Mutating a minibinder against a Fusobacterium thioesterase family protein

Target, a Fusobacterium thioesterase family protein or one domain of it: MKDGLKEGMKLTHTKIVGSEETAAKIASGTLEVYGTPYLVAFMEKTSLDIVAPFLDENESTVGIAMNMKHLRANKVGDEISCESTLVKIEGRKLTFEVKAMYKDIVIGEGVHERFVIDVNKFLSKLN

Starting minibinder: MKKEDLEKLLEEIYKKLPEDLEYVLLDLEFDDEETGLEFEIYFVFKGSVFEASIAAEKAYYEYLEKFKDKKEKEINVEVNGKKAVALVKRLN

A model of the two together, with the target as the first chain:
Amino acid sequence: MKDGLKEGMKLTHTKIVGSEETAAKIASGTLEVYGTPYLVAFMEKTSLDIVAPFLDENESTVGIAMNMKHLRANKVGDEISCESTLVKIEGRKLTFEVKAMYKDIVIGEGVHERFVIDVNKFLSKLN
Amino acid sequence: MKKEDLEKLLEEIYKKLPEDLEYVLLDLEFDDEETGLEFEIYFVFKGSVFEASIAAEKAYYEYLEKFKDKKEKEINVEVNGKKAVALVKRLN
């Protein structure tokens, strides 16, 4: 990893809930609301983008844990945000606090963990 | 499997995570605004966090369809050919 990654670093992303991101797309007969897996993915993306500028060319991160509450439903077309804060660095293990918002309402919050990997070494172990 | 047994298993996996990155921990809690019921889905999955979250949502909807009279239930799920057992618990 390059120098400069520090605890306390934050990033906020915004997005519009897409029609392809609903609970109905995951399971038949569910409501047309923002699916929990897509909120999880949004939190993952916001977190990994904090670290991305500090990764070497052969490095990436993988998610290893997500502990999160999905507190409110959203409809297609809602504009939501996610803030991630890098709160702990333990060698290659990175811990993030994540908070998603719709207007001034918390829609989800939790803790996400990622691990810094060497891509070639990681892929060779999957074989 | 009881939640306590799963927590012990997760502690052992968590100690190994720097050496074995094939497993992820998922703990999702969410509310059904229409019914006022609250749910927790808790499990370890051999795959990505995203795949685990898909498995969790599938387990949740199967629980609502078939097992909503149970306070908790272990649900078999499969995502991308990967199988897991999710613990779904109604909190209220």

All structures and binding effects described here were inferred by computation, not observed in experiments.

1. The first variant carried p.Pro18Glu, in a binder loop where the proline rested against target Phe115. Predicted affinity was higher, and this became the baseline. The glutamate only grazed Phe115, and binder Leu25 lost contact with target Ala65. These contacts did not explain the gain, though removing proline may have let the loop relax.

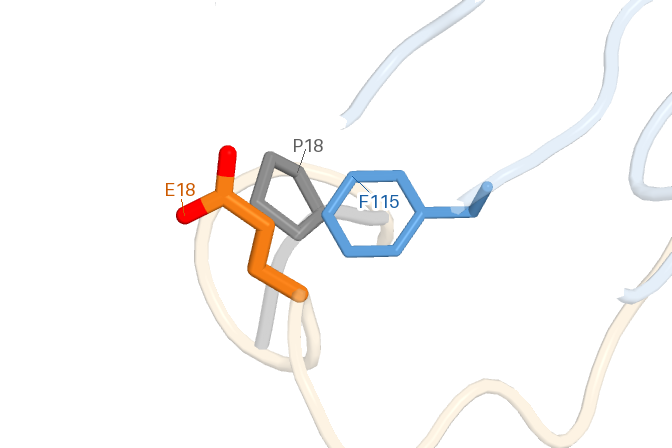
The p.Pro18Glu site near target Phe115, with the old side chain gray, the new one orange and target residues blue. In every panel, a dashed line is a polar contact in that particular model; the description keeps to bonds found in a majority of the models.

2. Binder Val24, on the first strand, lay against target Ile64 and was changed by p.Val24Lys. Predicted binding was much weaker, so the baseline stayed. Lysine reached target Gly63 as well as Ile64, but a long, charged chain was probably a poor substitute for a compact hydrophobe that favors strand geometry.

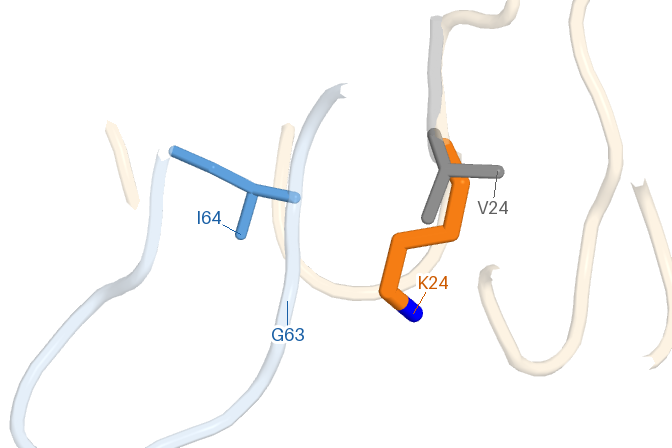
The p.Val24Lys site with target Gly63 and Ile64.

3. In p.Glu19His/p.Glu57Tyr, binder loop residue Glu19 had formed salt bridges with target Arg92 and Lys121, while Glu57, on the second helix, had touched target Ile26 and Pro37 and hydrogen-bonded to Thr36. The variant came out behind in the prediction and was dropped. His19 made no lasting contact; Tyr57 spread over target Ala23, Ile26 and Gly35 through Pro37 without the hydrogen bonds. Either loss of polar pairing could have been responsible.

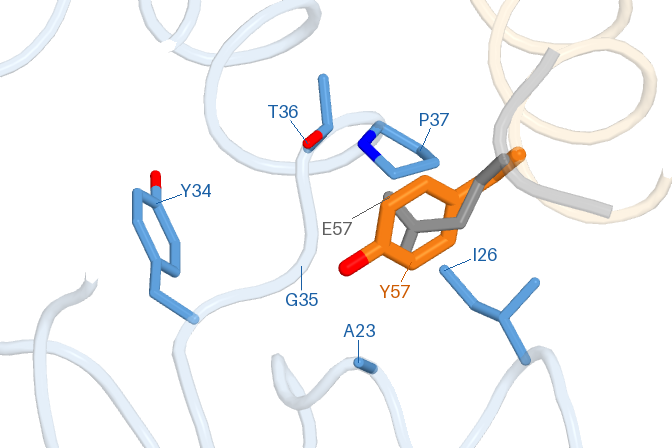
The p.Glu57Tyr site with target Ala23, Ile26 and Tyr34 through Pro37.

4. Three binder residues changed in p.Val24Phe/p.Phe30Asp/p.Phe50Leu. Val24 had contacted target Ile64, Phe30 had met Thr36, and Phe50, on the second helix, had covered Pro37, Tyr38 and Ala41. Predicted affinity was far lower, and the variant was discarded. It could not be placed reliably on the target, leaving no contacts to interpret and no single mutation to blame.

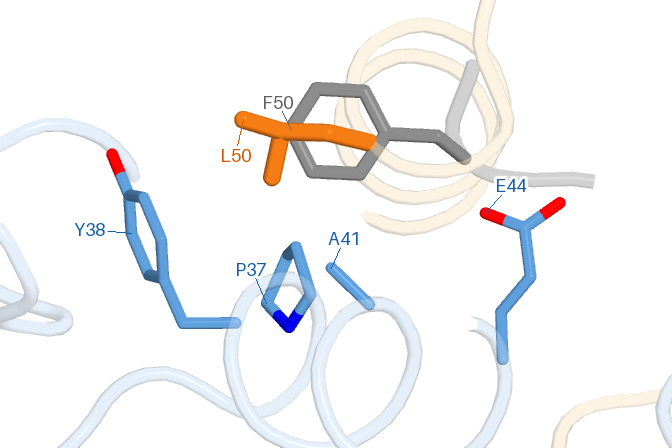
The p.Phe50Leu site with target Pro37, Tyr38, Ala41 and Glu44.

5. Next came p.Phe30Tyr/p.Val49Ser, altering the binder's strand contact with target Thr36 and a second-helix valine seated against target Glu44 and Gly63. The pair fell far behind in the prediction and was not kept. Tyr30 met target His70 instead, Ser49 only skimmed its surroundings, and binder Glu57 lost its hydrogen bonds to Thr36. Serine plausibly underfilled the valine's space, although its effect was not isolated.

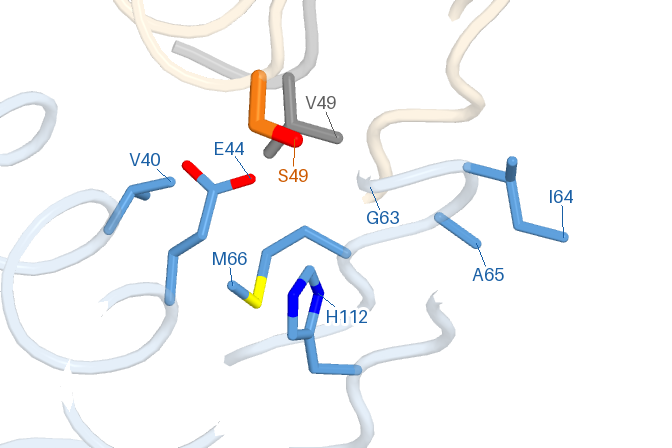
The p.Val49Ser site with target Val40, Glu44, Gly63 through Met66 and His112.

6. The mutation p.Glu33Gln neutralized a binder loop residue that lay along target Arg72 and formed a salt bridge with it. Predicted binding was essentially unchanged, and the baseline stood. Glutamine kept the contact without the charge pair, suggesting that the salt bridge contributed little, as is common where water competes.

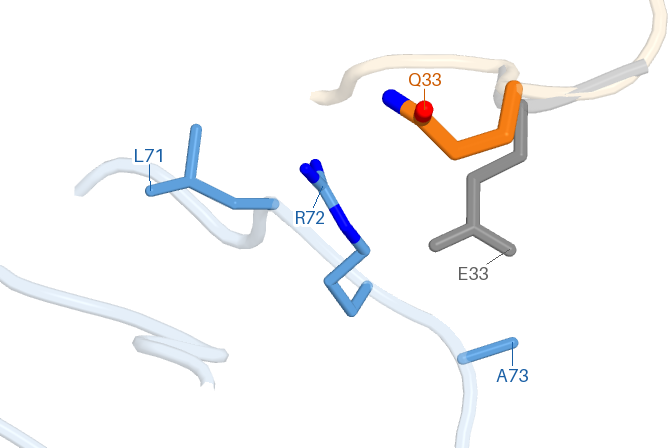
The p.Glu33Gln site with target Leu71, Arg72 and Ala73.

7. On the binder's second helix, p.Tyr61Trp enlarged a ring that touched target Ala23 and Thr30. The variant came out level in the prediction and was not adopted. Tryptophan exchanged Ala23 for target Ala27 and kept Thr30, while binder Glu57 lost its hydrogen bonds to target Thr36. This patch seemed to accept either aromatic.

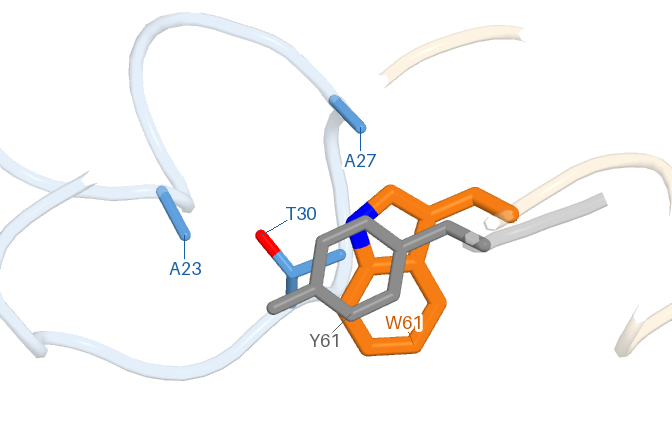
The p.Tyr61Trp site with target Ala23, Ala27 and Thr30.

8. The variant p.Glu18Met/p.Glu29Lys replaced binder Glu18, which grazed target Phe115, and Glu29, which lay against target Lys69 and made backbone hydrogen bonds with Met68 and His70. Predicted affinity hardly moved, so the baseline remained. Met18 brushed target Phe115 and Lys125, and Lys29 kept all the glutamate's contacts. Position 29 probably worked mainly through its backbone, which would explain why charge reversal beside a lysine was tolerated.

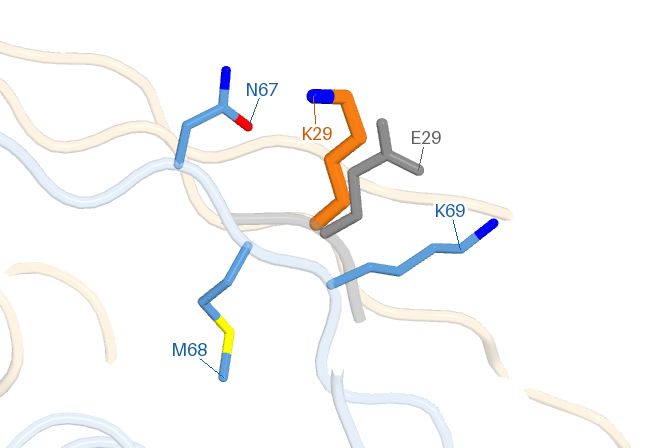
The p.Glu29Lys site with target Asn67, Met68 and Lys69.

9. Binder Ser53, on the second helix, sat against target Pro37 and Val40 before p.Ser53Arg. Predicted binding weakened sharply, and the mutation was rejected. No dependable binding arrangement emerged. The helix likely approached the target too closely here to accommodate a long, charged side chain.

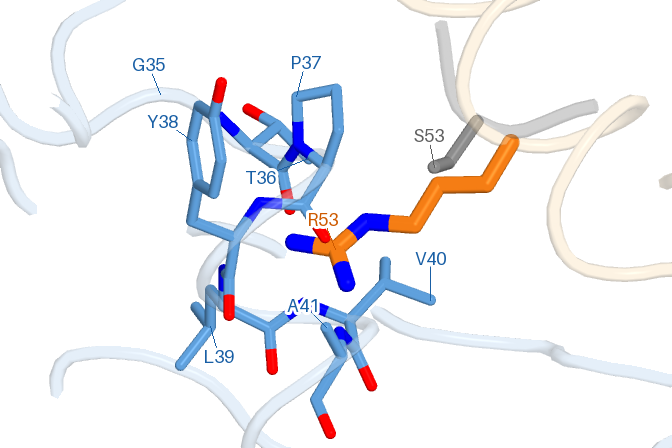
The p.Ser53Arg variant laid onto the baseline's pose, with target Gly35 through Ala41.

10. With p.Val24Pro, the binder's strand contact with target Ile64 was changed again. The variant finished well behind in the prediction and was set aside. Pro24 had no persistent contact with the target. Proline lacks an amide hydrogen and restricts the backbone, so it may have distorted the strand just before the stretch that paired with the target.

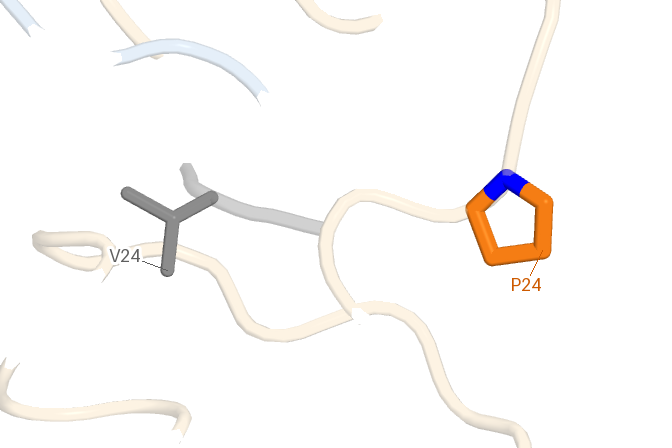
The p.Val24Pro site, with the old binder laid onto the new pose and no target residue close enough to draw.

11. Here p.Phe50Leu was tried alone, removing the binder ring that covered target Pro37, Tyr38 and Ala41. Predicted affinity dropped steeply, and the baseline was retained. Leucine reached only Pro37, and binder Tyr61 lost contact with target Thr30. Hydrophobicity alone was apparently insufficient; the broad ring seemed necessary to span this face of the target helix.

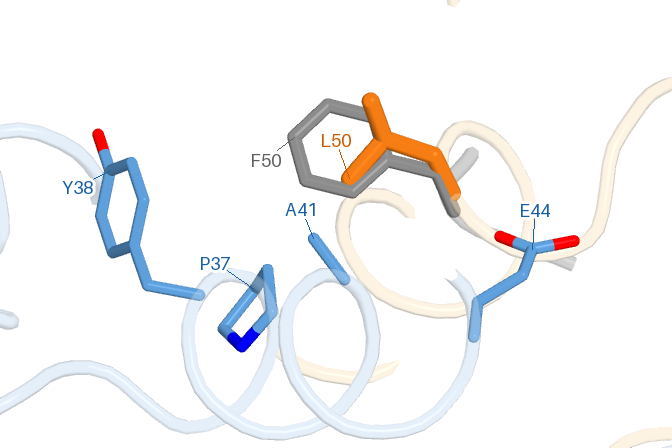
The lone p.Phe50Leu mutation with target Pro37, Tyr38, Ala41 and Glu44.

12. The mutation p.Leu21Gln put an amide in place of a binder loop leucine that leaned on target Phe115. Predicted binding was weaker, and the change was not carried forward. Glutamine touched Phe115 and also target Val62, while binder Glu57 lost its hydrogen bond to the backbone of target Thr36. These greasy neighbors probably offered little compensation for stripping water from a polar group.

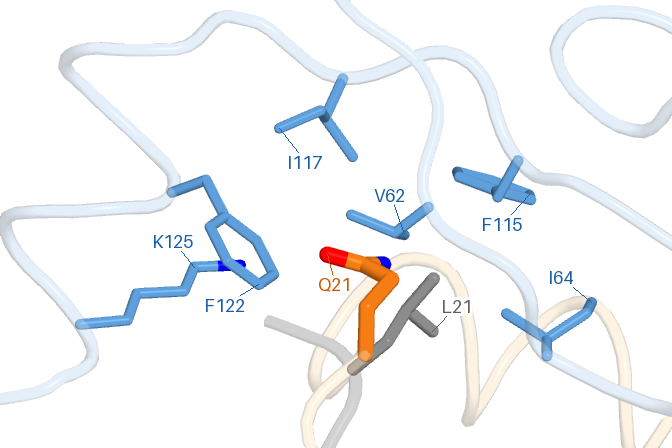
The p.Leu21Gln site with target Val62, Ile64, Phe115, Ile117, Phe122 and Lys125.

13. In p.Ile13Asn/p.Leu25Tyr/p.Asp31Leu, binder Ile13, on the first helix, had no regular target contact. On the strand, Leu25 made backbone hydrogen bonds with target Ile64 and Met66, and Asp31 made one with His70 while touching Leu71. This variant came out ahead in the prediction and became the baseline. Tyr25 preserved the backbone pairing and added contact with target Ala65, Leu31 only brushed His70 and Leu71, and Asn13 stayed clear of the target. Binder Glu33 also gained a hydrogen bond to the backbone of target Ala73. The strand-friendly tyrosine may have helped, but the three effects could not be separated.

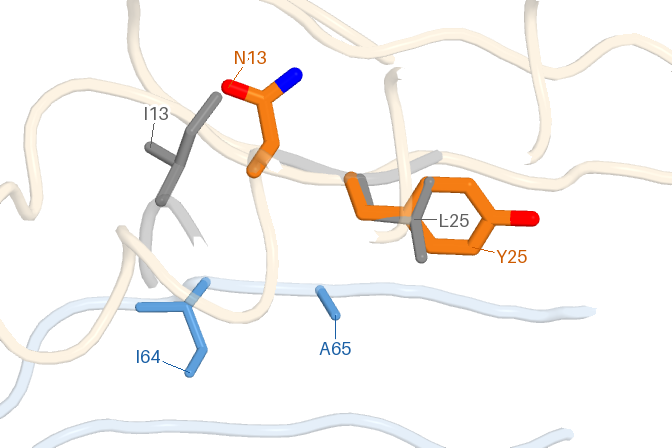
The p.Ile13Asn/p.Leu25Tyr sites with target Ile64 and Ala65.

14. Two more binder strand residues changed in p.Leu28Gln/p.Phe30Ile, where Leu28 had contacted target Met68 and Phe30 had contacted Thr36. Predicted affinity was higher, and both mutations joined the baseline. Gln28 touched Met68 and Thr36, while Ile30 lightly met Thr36 and His70. Elsewhere, binder Glu33 gained a salt bridge with target Arg72 and binder Tyr61 reached target Ala27, although Glu57 lost its hydrogen bonds to Thr36. The pair may have repacked favorably around Thr36, but neither was tested alone.

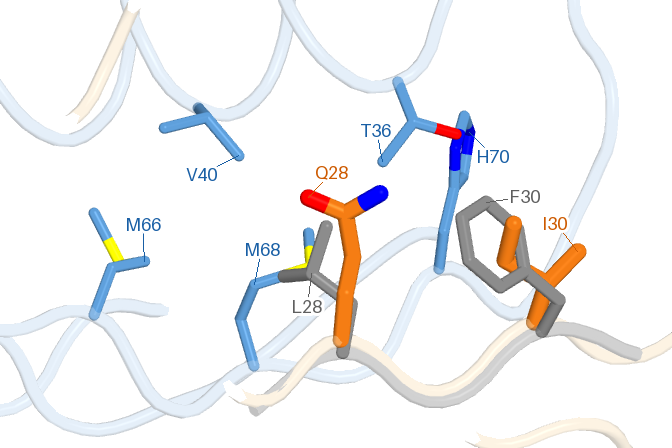
The p.Leu28Gln/p.Phe30Ile sites with target Thr36, Val40, Met66, Met68 and His70.

15. Binder loop residue Leu17 had no consistent target contact in this baseline when p.Leu17Trp was introduced. Predicted binding stayed about the same, and leucine was kept. Tryptophan reached target Phe115 and binder Leu31 settled against target Leu71, but binder Tyr14 lost target Ile64. The gains and the loss may have cancelled.

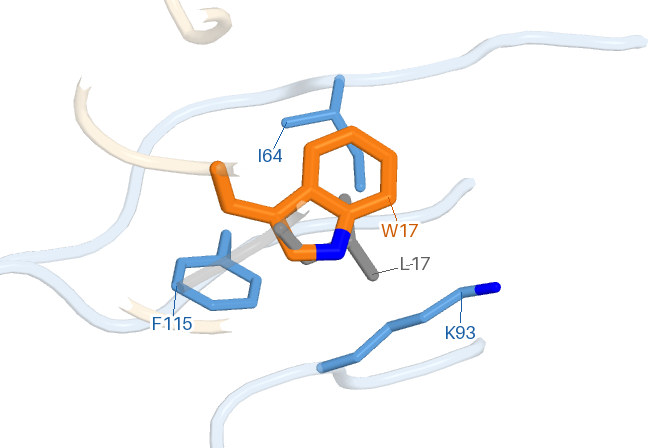
The p.Leu17Trp site with target Ile64, Lys93 and Phe115.

16. In the middle of the binder strand, p.Asp27Pro replaced a residue that touched target Asn67 and made backbone hydrogen bonds with Met66 and Met68. Predicted affinity was much lower, leaving the baseline in place. Proline kept the Asn67 contact and the Met68 bond but lost the bond to Met66, and binder Gln28 lost target Thr36. The missing amide hydrogen most likely broke a rung of the shared sheet.

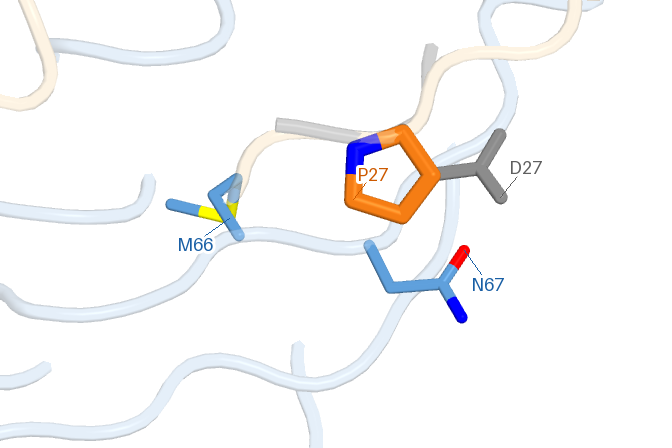
The p.Asp27Pro site with target Met66 and Asn67.

17. The variant p.Val49Trp/p.Ser53Leu enlarged two binder residues one helical turn apart, the first against target Glu44 and Gly63, the second against Pro37 and Val40. It came out far behind in the prediction and was abandoned. No trustworthy complex was obtained. Crowding was a plausible cause, consistent with the earlier arginine at 53, though either mutation might have sufficed.

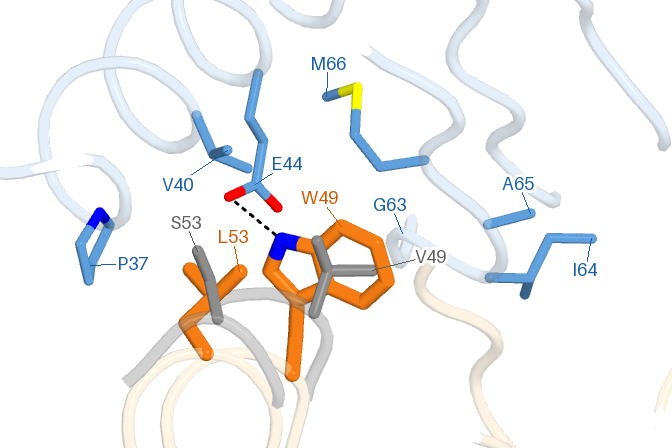
The p.Val49Trp/p.Ser53Leu sites with target Pro37, Val40, Glu44 and Gly63 through Met66.

18. The mutation p.Val24Tyr put an aromatic ring where the binder's valine met target Ile64. Predicted binding was far weaker, so valine stayed. Tyrosine nevertheless touched target Gly63 through Met66 and hydrogen-bonded to the backbones of Ala65 and Met66. The added contacts did not account for the result; as with the other replacements here, valine's compact, branched shape may have mattered more.

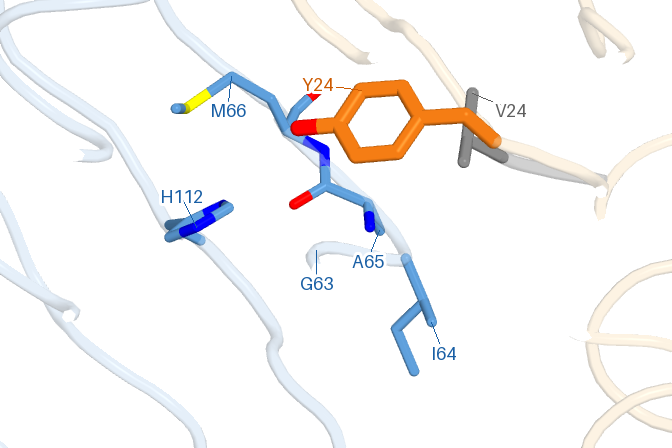
The p.Val24Tyr site with target Gly63 through Met66 and His112.

19. In p.Glu19Asp/p.Asp27Glu/p.Phe50Leu, binder Glu19 had made a backbone hydrogen bond to target Lys125, Asp27 had paired with Met66 and Met68 while touching Asn67, and Phe50 had covered Pro37, Tyr38 and Ala41. Predicted affinity was lower, and the baseline held. Asp19 formed salt bridges with target Arg92 and Lys121, and Glu27 kept its pairing and added a hydrogen bond to Asn67. Leu50 again reached only Pro37 and, given its effect alone, was the likeliest liability.

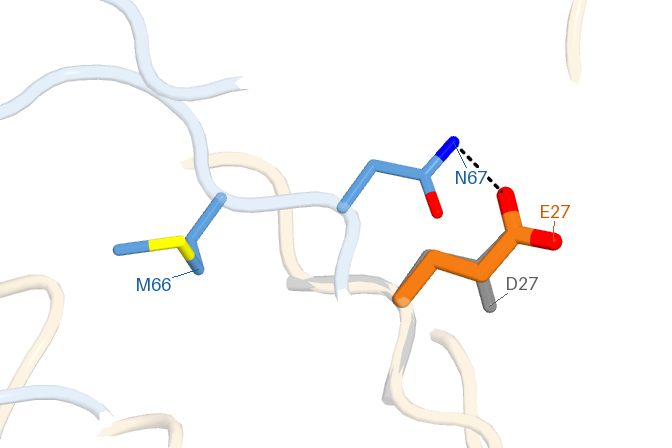
The p.Asp27Glu site with target Met66 and Asn67.

The best design was therefore variant 14, carrying p.Ile13Asn/p.Pro18Glu/p.Leu25Tyr/p.Leu28Gln/p.Phe30Ile/p.Asp31Leu. Its predicted binding was far stronger than that of the start, and its interface was modelled with confidence. In that model, binder Glu18 formed a salt bridge with target Arg92, and Leu31 made a backbone hydrogen bond with His70.

Final sequence: MKKEDLEKLLEENYKKLEEDLEYVYLDQEILDEETGLEFEIYFVFKGSVFEASIAAEKAYYEYLEKFKDKKEKEINVEVNGKKAVALVKRLN

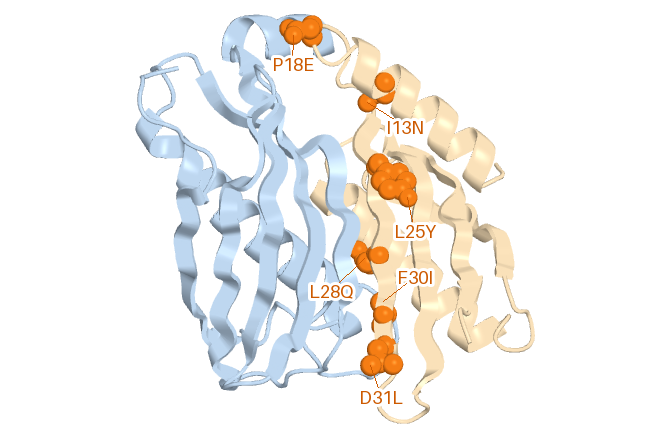
The whole final complex, with the target pale blue, the binder pale orange and side chains that differ from the start as orange spheres.

The predictions favored a binder strand that paired with the target from Ile64 to His70 through the backbones of binder positions 25, 27, 29 and 31. That strand did best with a compact valine at 24 against target Ile64, and with Tyr25, Gln28, Ile30 and Leu31, although those four arrived in groups. Proline at 24 or 27, and lysine or an aromatic at 24, were changes to avoid.

Against the target helix spanning Pro37 to Glu44, the predictions favored a broad aromatic ring at binder position 50, a small residue at 53 and probably a medium hydrophobe at 49. In the binder loop beside target Phe115, they preferred leucine to glutamine at 21 and glutamate to proline at 18. Binder positions 17, 29, 33 and 61 were more forgiving. Overall, this target appeared to want intact backbone pairing and closely fitted side chains, with no assured reward for extra bulk or extra contacts.